# Substitutions in a minibinder against a CheW-like protein

The target was a CheW-like domain-containing protein from a Lachnospiraceae bacterium: MEYLQFKVENQECGINIEDVIAIEETGRITTIPTAKSVFKGIKTIRNQVVPVYDLRKKLNIKGAASATSQLIVTYASSEKTEMIAFEVDKVEGIIHAGKEDLFELPNIIRNENTSYIKNICHTGGKLLLVIDTYGILTEEEREEAKNIALDGKGNASGN

The starting design was a helical minibinder of 77 residues: MERILEIARRVVREGGGDEPLYLWLLALEVLVNGLPEARRELDELLREDFPPEYVDEIWREAEEWRREIERRRRRRQ

Modelled complex:
């Protein structure tokens, strides 16, 4: 199985490459100033308004994103109808991992704050958090992402 | 080593519901890569701020994983 390897600050992470639609430079985004939302803002990607997910906030990693941060564009749900972009500090490449490289989280770690981590990948001397891109969104967050996408489609139709 | 201890200090300072995850990942990295100086320093850092039984559990879980990694490597050979 192949994973897109990336970093948020010093944390190595992976996303199944089959869930990745695109990789973009973050550039300018339209910010949404709310302290309680995981969505940092919105950006137009492939003629769609895409919410930008603040992965740093979800991982409880403080600080500002890198000046050269990137967006990993995925689907917001298993229905594959809405897009969402995860802001990360650096995309590092594609790695291959077999089942023997994937390990389950131990019980001491499993709780509501780590439920979005599918497993730990150990390969090439590195330990990566494998992110469940669907499971990382709460029901409320999935609805927020859907509403943001619908608002963007309505705005685009008004051209 | 410096990166490991920097991350450890941040996790200890900030806490949170995912604290056990990050502490366990650091411990596992130290054990898997065979870093005895980092092991000693990380252990000392953790014991300054956490109960001994919690720190012991972090190390125990990481050692169990190191053993499983090693078992899988032997099966590949």
């Amino acid at each position: 199985m192949e994973y897109l390897q990336f970093k948020v600050e010093n944390q190595e992470c992976g996303i199944n490459i089959e869930d990745v639609i695109a990789i973009e430079e973050t550039g300018r985004i339209t910010t949404i100033p709310t302290a309680k939302s995981v969505f940092k803002g919105i950006k137009t990607i492939r003629n769609q308004v895409v919410p930008v997910y603040d992965l740093r906030k979800k991982l409880n990693i403080k600080g500002a994103a890198s000046a050269t941060s990137q967006l990993i564009v995925t689907y917001a749900s298993s229905e594959k109808t809405e897009m969402i972009a995860f802001e990360v500090d650096k995309v590092e490449g594609i790695i291959h991992a077999g089942k023997e490289d994937l390990f389950e989280l131990p019980n001491i770690i499993r709780n509501e704050n780590t439920s979005y981590i599918k497993n730990i990948c150990h390969t090439g001397g590195k330990l990566l958090l494998v992110i469940d891109t669907y499971g990382i969104l709460t029901e409320e967050e999935r609805e927020e992402a859907k509403n943001i996408a619908l608002d963007g489609k309505g705005n685009a139709s008004g051209n | 080593m410096e990166r490991i201890l920097e991350i450890a200090r941040r996790v200890v300072r900030e806490g949170g519901g995912d604290e056990p995850l990050y502490l366990w990942l650091l411990a596992l990295e130290v054990l898997v890569n065979g870093l005895p100086e980092a092991r000693r320093e990380l252990d000392e850092l953790l014991r300054e701020d956490f109960p001994p039984e919690y720190v012991d559990e972090i190390w125990r879980e990481a050692e169990e994983w190191r053993r499983e990694i090693e078992r899988r490597r032997r099966r590949r050979q």

The site centred on a hydrophobic patch that included the target's Phe103, Pro106, Ile109, Ile120 and Leu129, bordered by loops offering backbone hydrogen bonds. The binder covered it mainly with its second and fourth helices. Every structure and every effect on binding described here came from computation, not experiment. Each mutant was built on, and compared with, the best design so far, the incumbent.

## Leu21→Phe, Trp65→Arg and Glu68→Asp

The first mutant combined Leu21→Phe, Trp65→Arg and Glu68→Asp, and it came out far behind in the prediction. Leu21 had rested against the target's Ile109, Thr114 and Ile117, while Trp65 and Glu68 both met its Phe103. Placing a charged arginine on this hydrophobic surface may have been costly, but the mutant could not be positioned reliably, so the cause remained open.

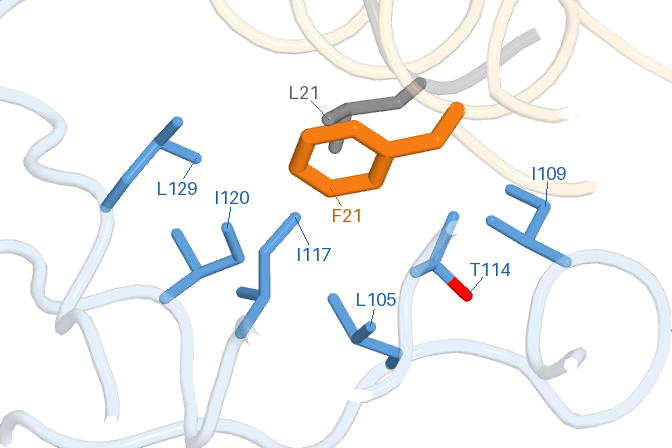
Leu21→Phe, with the old side chain gray, the new one orange, and target residues including Ile109, Thr114 and Ile117 blue. Each close-up shows one of several predicted models, with close polar atoms joined by dashes; some don't hold up in repeat predictions, and the text doesn't count them.

## Asp18→Leu

With Asp18→Leu, predicted affinity rose. The aspartate, at the start of helix 2, had only grazed the target, whereas leucine settled against the target's Leu59, Asn60 and Asn113. A nonpolar side chain was probably easier to bury there than a carboxylate. This mutant became the incumbent.

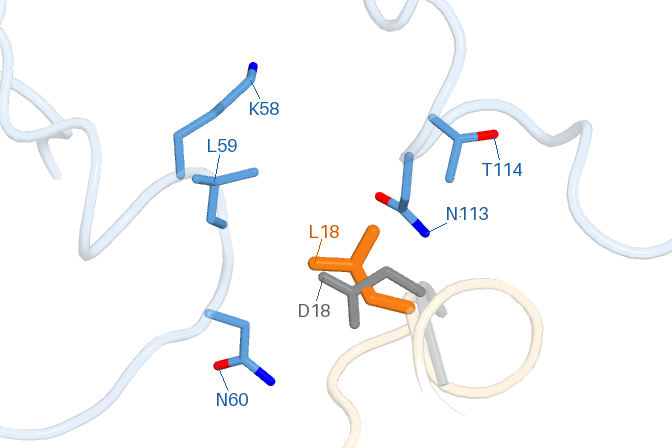
Asp18→Leu beside the target's Leu59, Asn60 and Asn113.

## Pro20→Ala

Pro20→Ala left the prediction about level. Either residue at this helix 2 position reached the target's Ile109, suggesting that a methyl group sufficed. Proline stayed.

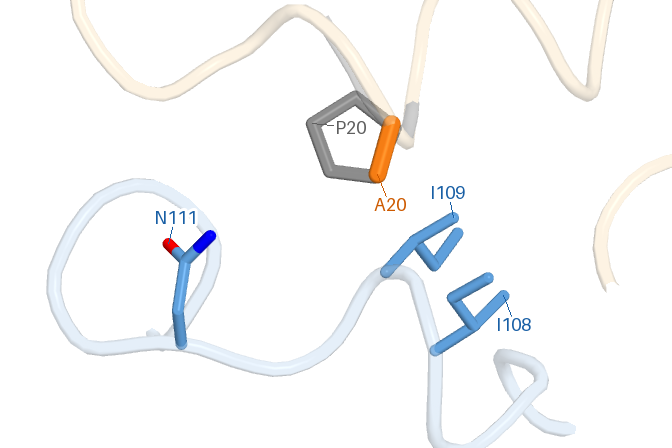
Pro20→Ala with the target's Ile108, Ile109 and Asn111.

## Glu19→Gln, Tyr22→Phe and Leu35→Glu

Together, Glu19→Gln, Tyr22→Phe and Leu35→Glu were predicted to impair binding. Positions 19 and 35 had no lasting contact with the target before or after. Tyr22, however, had hydrogen-bonded to the backbone of the target's Leu59, and phenylalanine, lacking the hydroxyl, lost that bond. This was the likeliest cause, though it was not isolated.

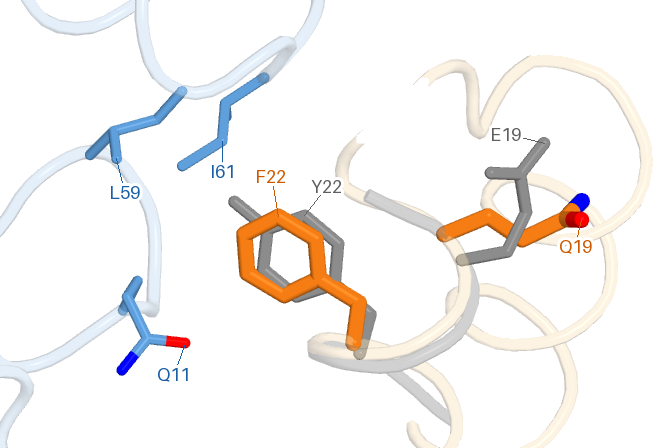
Tyr22→Phe and Glu19→Gln with the target's Gln11, Leu59 and Ile61.

## Leu25→Asp, Tyr54→Phe and Arg72→Phe

After Leu25→Asp, Tyr54→Phe and Arg72→Phe, the modelled interface deteriorated sharply. Arg72, on helix 4, had hydrogen-bonded to the target backbone at Lys99, Glu100 and Leu102; phenylalanine merely leaned on the target's His122. Asp25 put a charge where leucine had brushed the hydrophobic patch. Either change could have outweighed the closer fit of Phe54 against the target's Ile108.

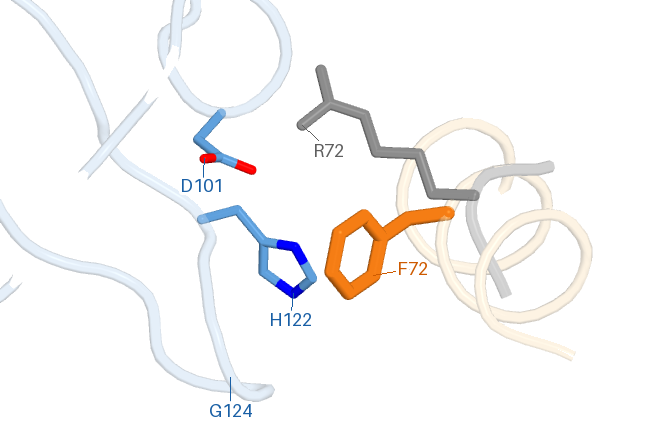
Arg72→Phe, with the old binder laid onto the new pose, near the target's Asp101, His122 and Gly124.

## Trp65→Val

Trp65→Val came out ahead in the prediction and was carried forward. Tryptophan had stretched from helix 4 across the target's Phe103, Ile120, His122 and Leu127, and valine kept only Phe103. Meanwhile, the binder's Leu25 regained contact with the target's Leu129. Perhaps removing the bulky ring let helix 2 seat better.

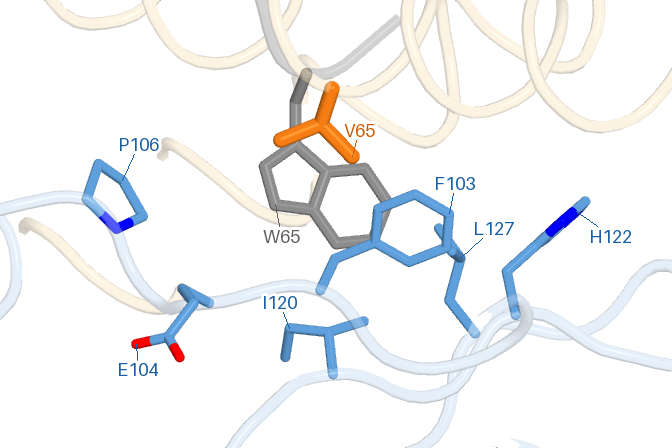
Trp65→Val with the target's Phe103, Ile120, His122 and Leu127.

## Leu21→Met, Leu25→Gly and Ile58→Val

The next mutant carried Leu21→Met, Leu25→Gly and Ile58→Val, and predicted affinity fell steeply. Met21 lost the target's Thr114, Gly25 lost its Leu129, and Val58 scarcely reached its Ile108. Thinner packing probably contributed, as might glycine's tendency to destabilize a helix.

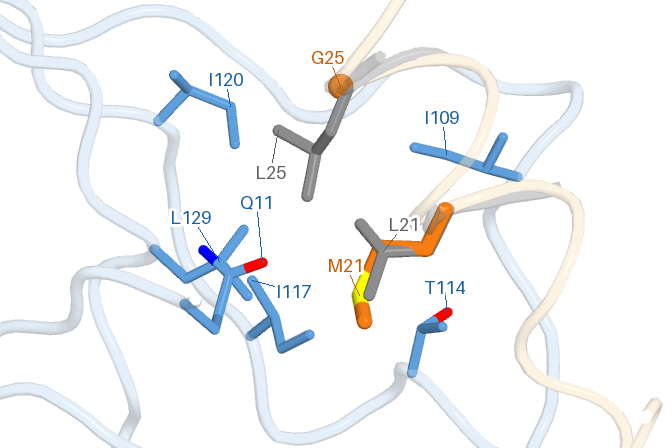
Leu21→Met and Leu25→Gly with the target's Ile109, Thr114, Ile117 and Leu129.

## Leu21→Trp

On its own, Leu21→Trp was predicted to impair binding. The larger ring reached the target's Gln11 and Leu59 but gave up Ile109. Nearby, the binder's Leu18 lost the target's Leu59 and Asn113, and a hydrogen bond to the target's Asn60 passed from the binder's Gly15 to Glu19. Tryptophan seemed to fit only by disturbing its neighbours.

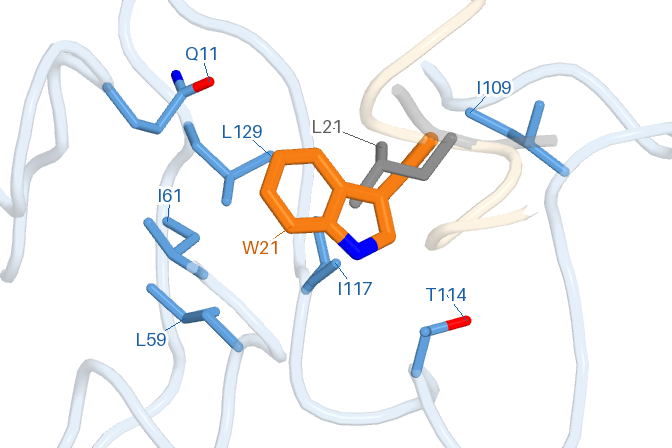
Leu21→Trp among the target's Gln11, Leu59, Ile109 and Leu129.

## Tyr22→Leu

Tyr22→Leu came out behind in the prediction. The hydrogen bond to the target's Leu59 backbone disappeared, and leucine only skimmed the target's Gln11. This single substitution supported the earlier suspicion that tyrosine's reach and hydroxyl mattered here.

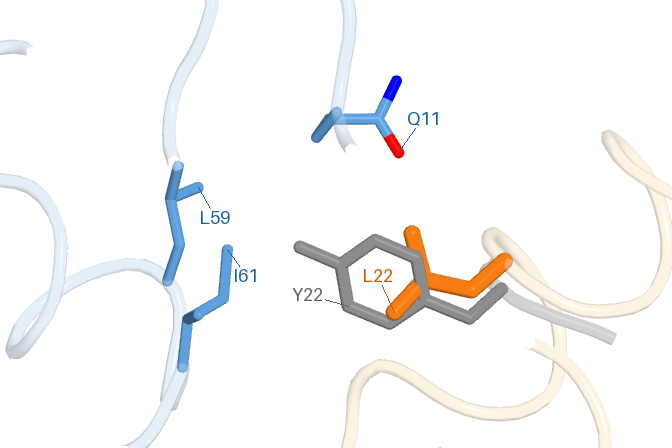
Tyr22→Leu near the target's Gln11, Leu59 and Ile61.

## Tyr22→Thr, Trp24→Gln and Glu68→Ile

Combining Tyr22→Thr, Trp24→Gln and Glu68→Ile caused a large fall in predicted affinity. Besides the tyrosine, this removed a helix 2 tryptophan that had covered the target's Pro106, Ile109 and Ile120. Smaller polar residues were plausibly poor replacements, but no dependable model of the complex emerged to check that.

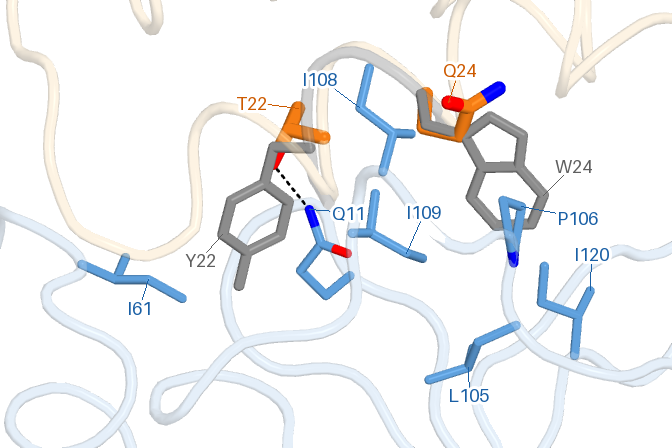
Trp24→Gln and Tyr22→Thr with the target's Gln11, Pro106, Ile109 and Ile120.

## Leu25→Ala, Ile69→Val and Arg72→Lys

Leu25→Ala, Ile69→Val and Arg72→Lys were jointly predicted to impair binding severely. Ala25 no longer reached the target's Leu129, Val69 lost its His122, and Lys72 bonded to the target backbone at Lys99 and Leu102 but not Glu100. Each substitution preserved chemical character while shortening the side chain, and the losses may have added up.

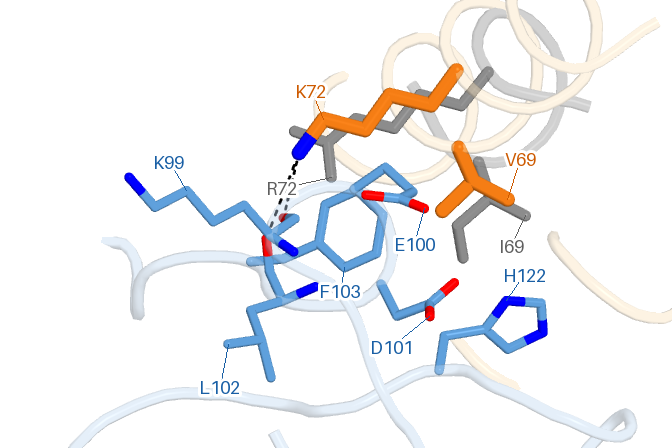
Arg72→Lys and Ile69→Val with the target's Lys99 through Phe103 and His122.

## Pro20→Ala with Val65 present

Pro20→Ala recurred, and predicted affinity again held roughly steady. Contact with the target's Ile109 survived, and the incumbent stood.

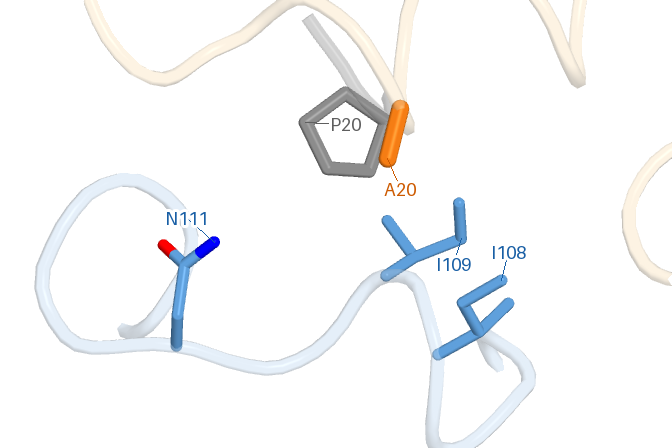
Pro20→Ala beside the target's Ile108, Ile109 and Asn111.

## Ala38→Arg

Ala38→Arg made little difference to the prediction and was not kept. Neither side chain at this helix 3 position engaged the target.

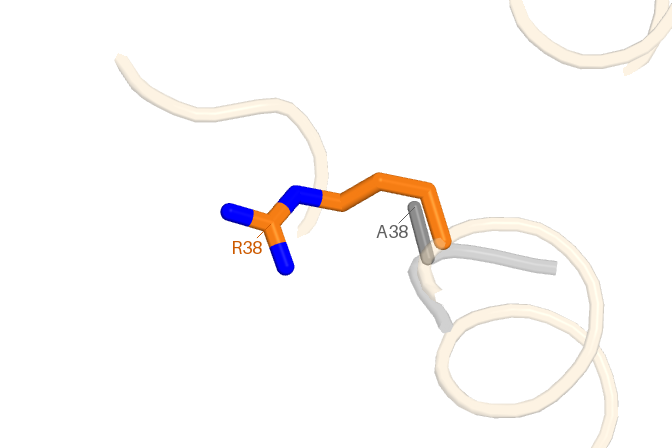
Ala38→Arg, with no target residue close enough to draw.

## Arg3→Glu, Leu18→Arg and Glu57→Gly

With Arg3→Glu, Leu18→Arg and Glu57→Gly, the modelled interface deteriorated. Arg18 gained a hydrogen bond to the target's Lys58 backbone but surrendered leucine's packing against Leu59 and Asn60. Glu3 lost the target's Asn10, and Gly57 hardly met its Ile108, so the blame could not be assigned to one substitution.

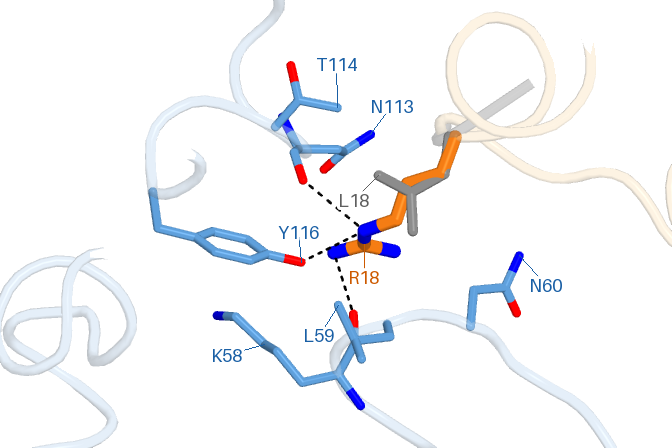
Leu18→Arg with the target's Lys58, Leu59, Asn60 and Asn113.

## Glu14→Phe

Glu14→Phe roughly tied with the incumbent in the prediction and was set aside. Both side chains lay against the target's Lys62, suggesting that a negative charge was not essential at this helix 1 position.

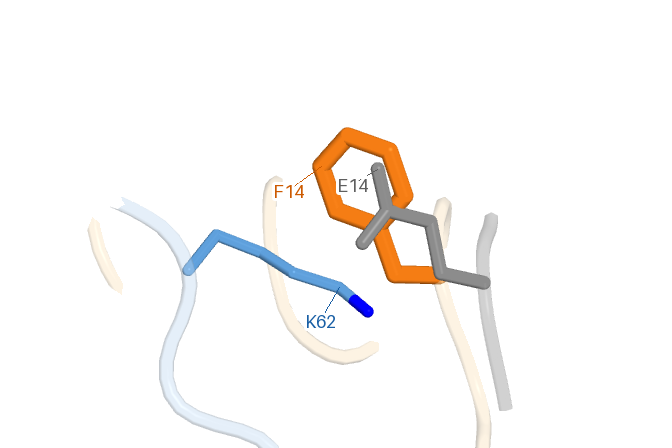
Glu14→Phe beside the target's Lys62.

## Glu6→Arg, Glu19→Gln and Pro20→Ala

The mutant bearing Glu6→Arg, Glu19→Gln and Pro20→Ala was predicted to improve binding and became the incumbent. Arg6 came into glancing contact with the target's Asn10, Gln19 still had no stable partner, and Ala20 kept the target's Ile109. Elsewhere, a backbone hydrogen bond appeared between the binder's Glu14 and the target's Asn60. That may have helped, but the substituted residues' own contacts did not explain the gain.

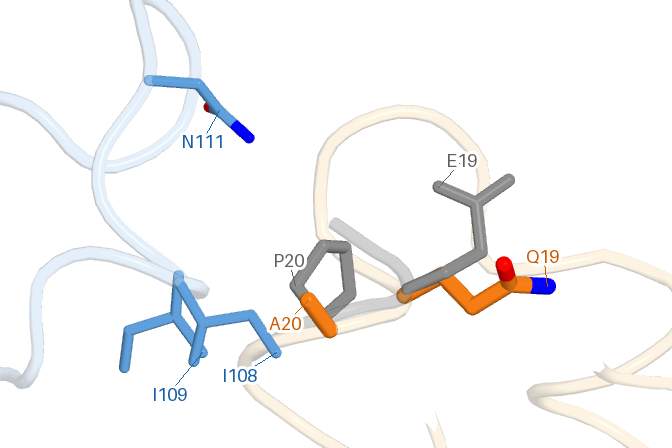
Pro20→Ala and Glu19→Gln with the target's Ile108, Ile109 and Asn111.

## Glu68→Leu

After Glu68→Leu, predicted affinity was essentially unchanged. Both residues lay on the target's Phe103, presumably through their aliphatic carbons, and glutamate was retained.

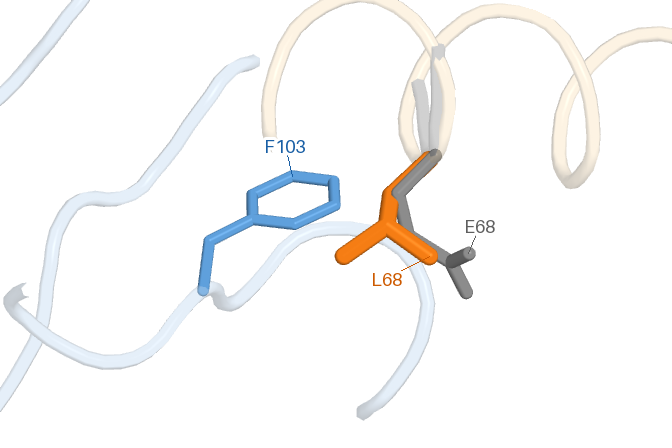
Glu68→Leu next to the target's Phe103.

## Leu23→Val, Ala38→Arg and Asp49→Asn

Leu23→Val, Ala38→Arg and Asp49→Asn together came out about even in the prediction. None of these positions engaged the target before or after. The binder's Ile58 gained contact with the target's Ile108, but the incumbent remained.

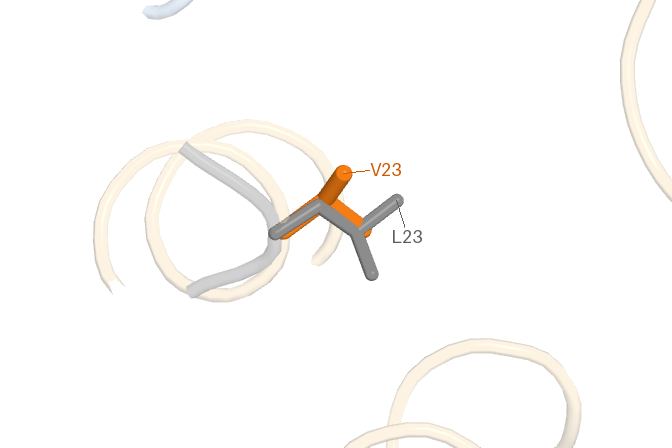
Leu23→Val, with no target residue near enough to show.

## The final design and what the target wanted

The best design overall carried Glu6→Arg, Asp18→Leu, Glu19→Gln, Pro20→Ala and Trp65→Val. It finished far ahead of the start in the prediction, with a confidently modelled interface.

Its sequence was: MERILRIARRVVREGGGLQALYLWLLALEVLVNGLPEARRELDELLREDFPPEYVDEIWREAEEVRREIERRRRRRQ

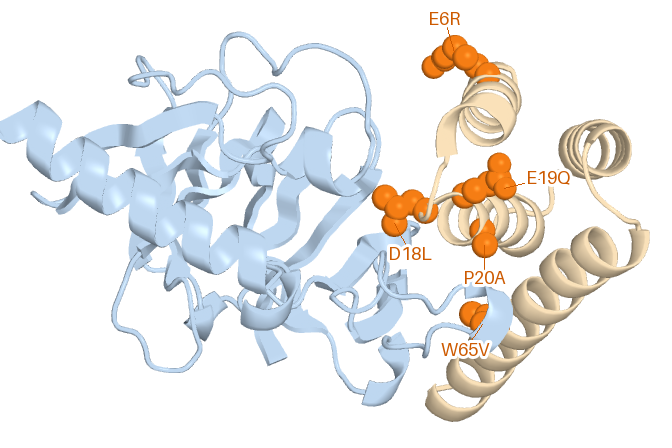
The whole final complex, with the target pale blue, the binder pale orange, and side chains that differ from the start as orange spheres.

The predictions favored a hydrophobic face on the binder's helix 2: leucines at 18, 21 and 25, with Trp24 over the central patch and Tyr22 bonding to the target's Leu59 backbone. On helix 4, they favored compact valine over tryptophan at 65, isoleucine at 69, and arginine at 72 to hydrogen-bond with the target's Lys99 to Leu102 backbone. The case for binder positions 24, 25, 69 and 72 rested on contacts and combined substitutions only.

Binder positions 14, 20, 38 and 68 tolerated the single substitutions tried. The predictions argued against aspartate at 18, tryptophan at 21 and losing the tyrosine at 22, and, less certainly, against shrinking Leu25 or placing charge on the hydrophobic patch. Side chains that fitted with their neighbours appeared to serve better than those that simply touched more of the target.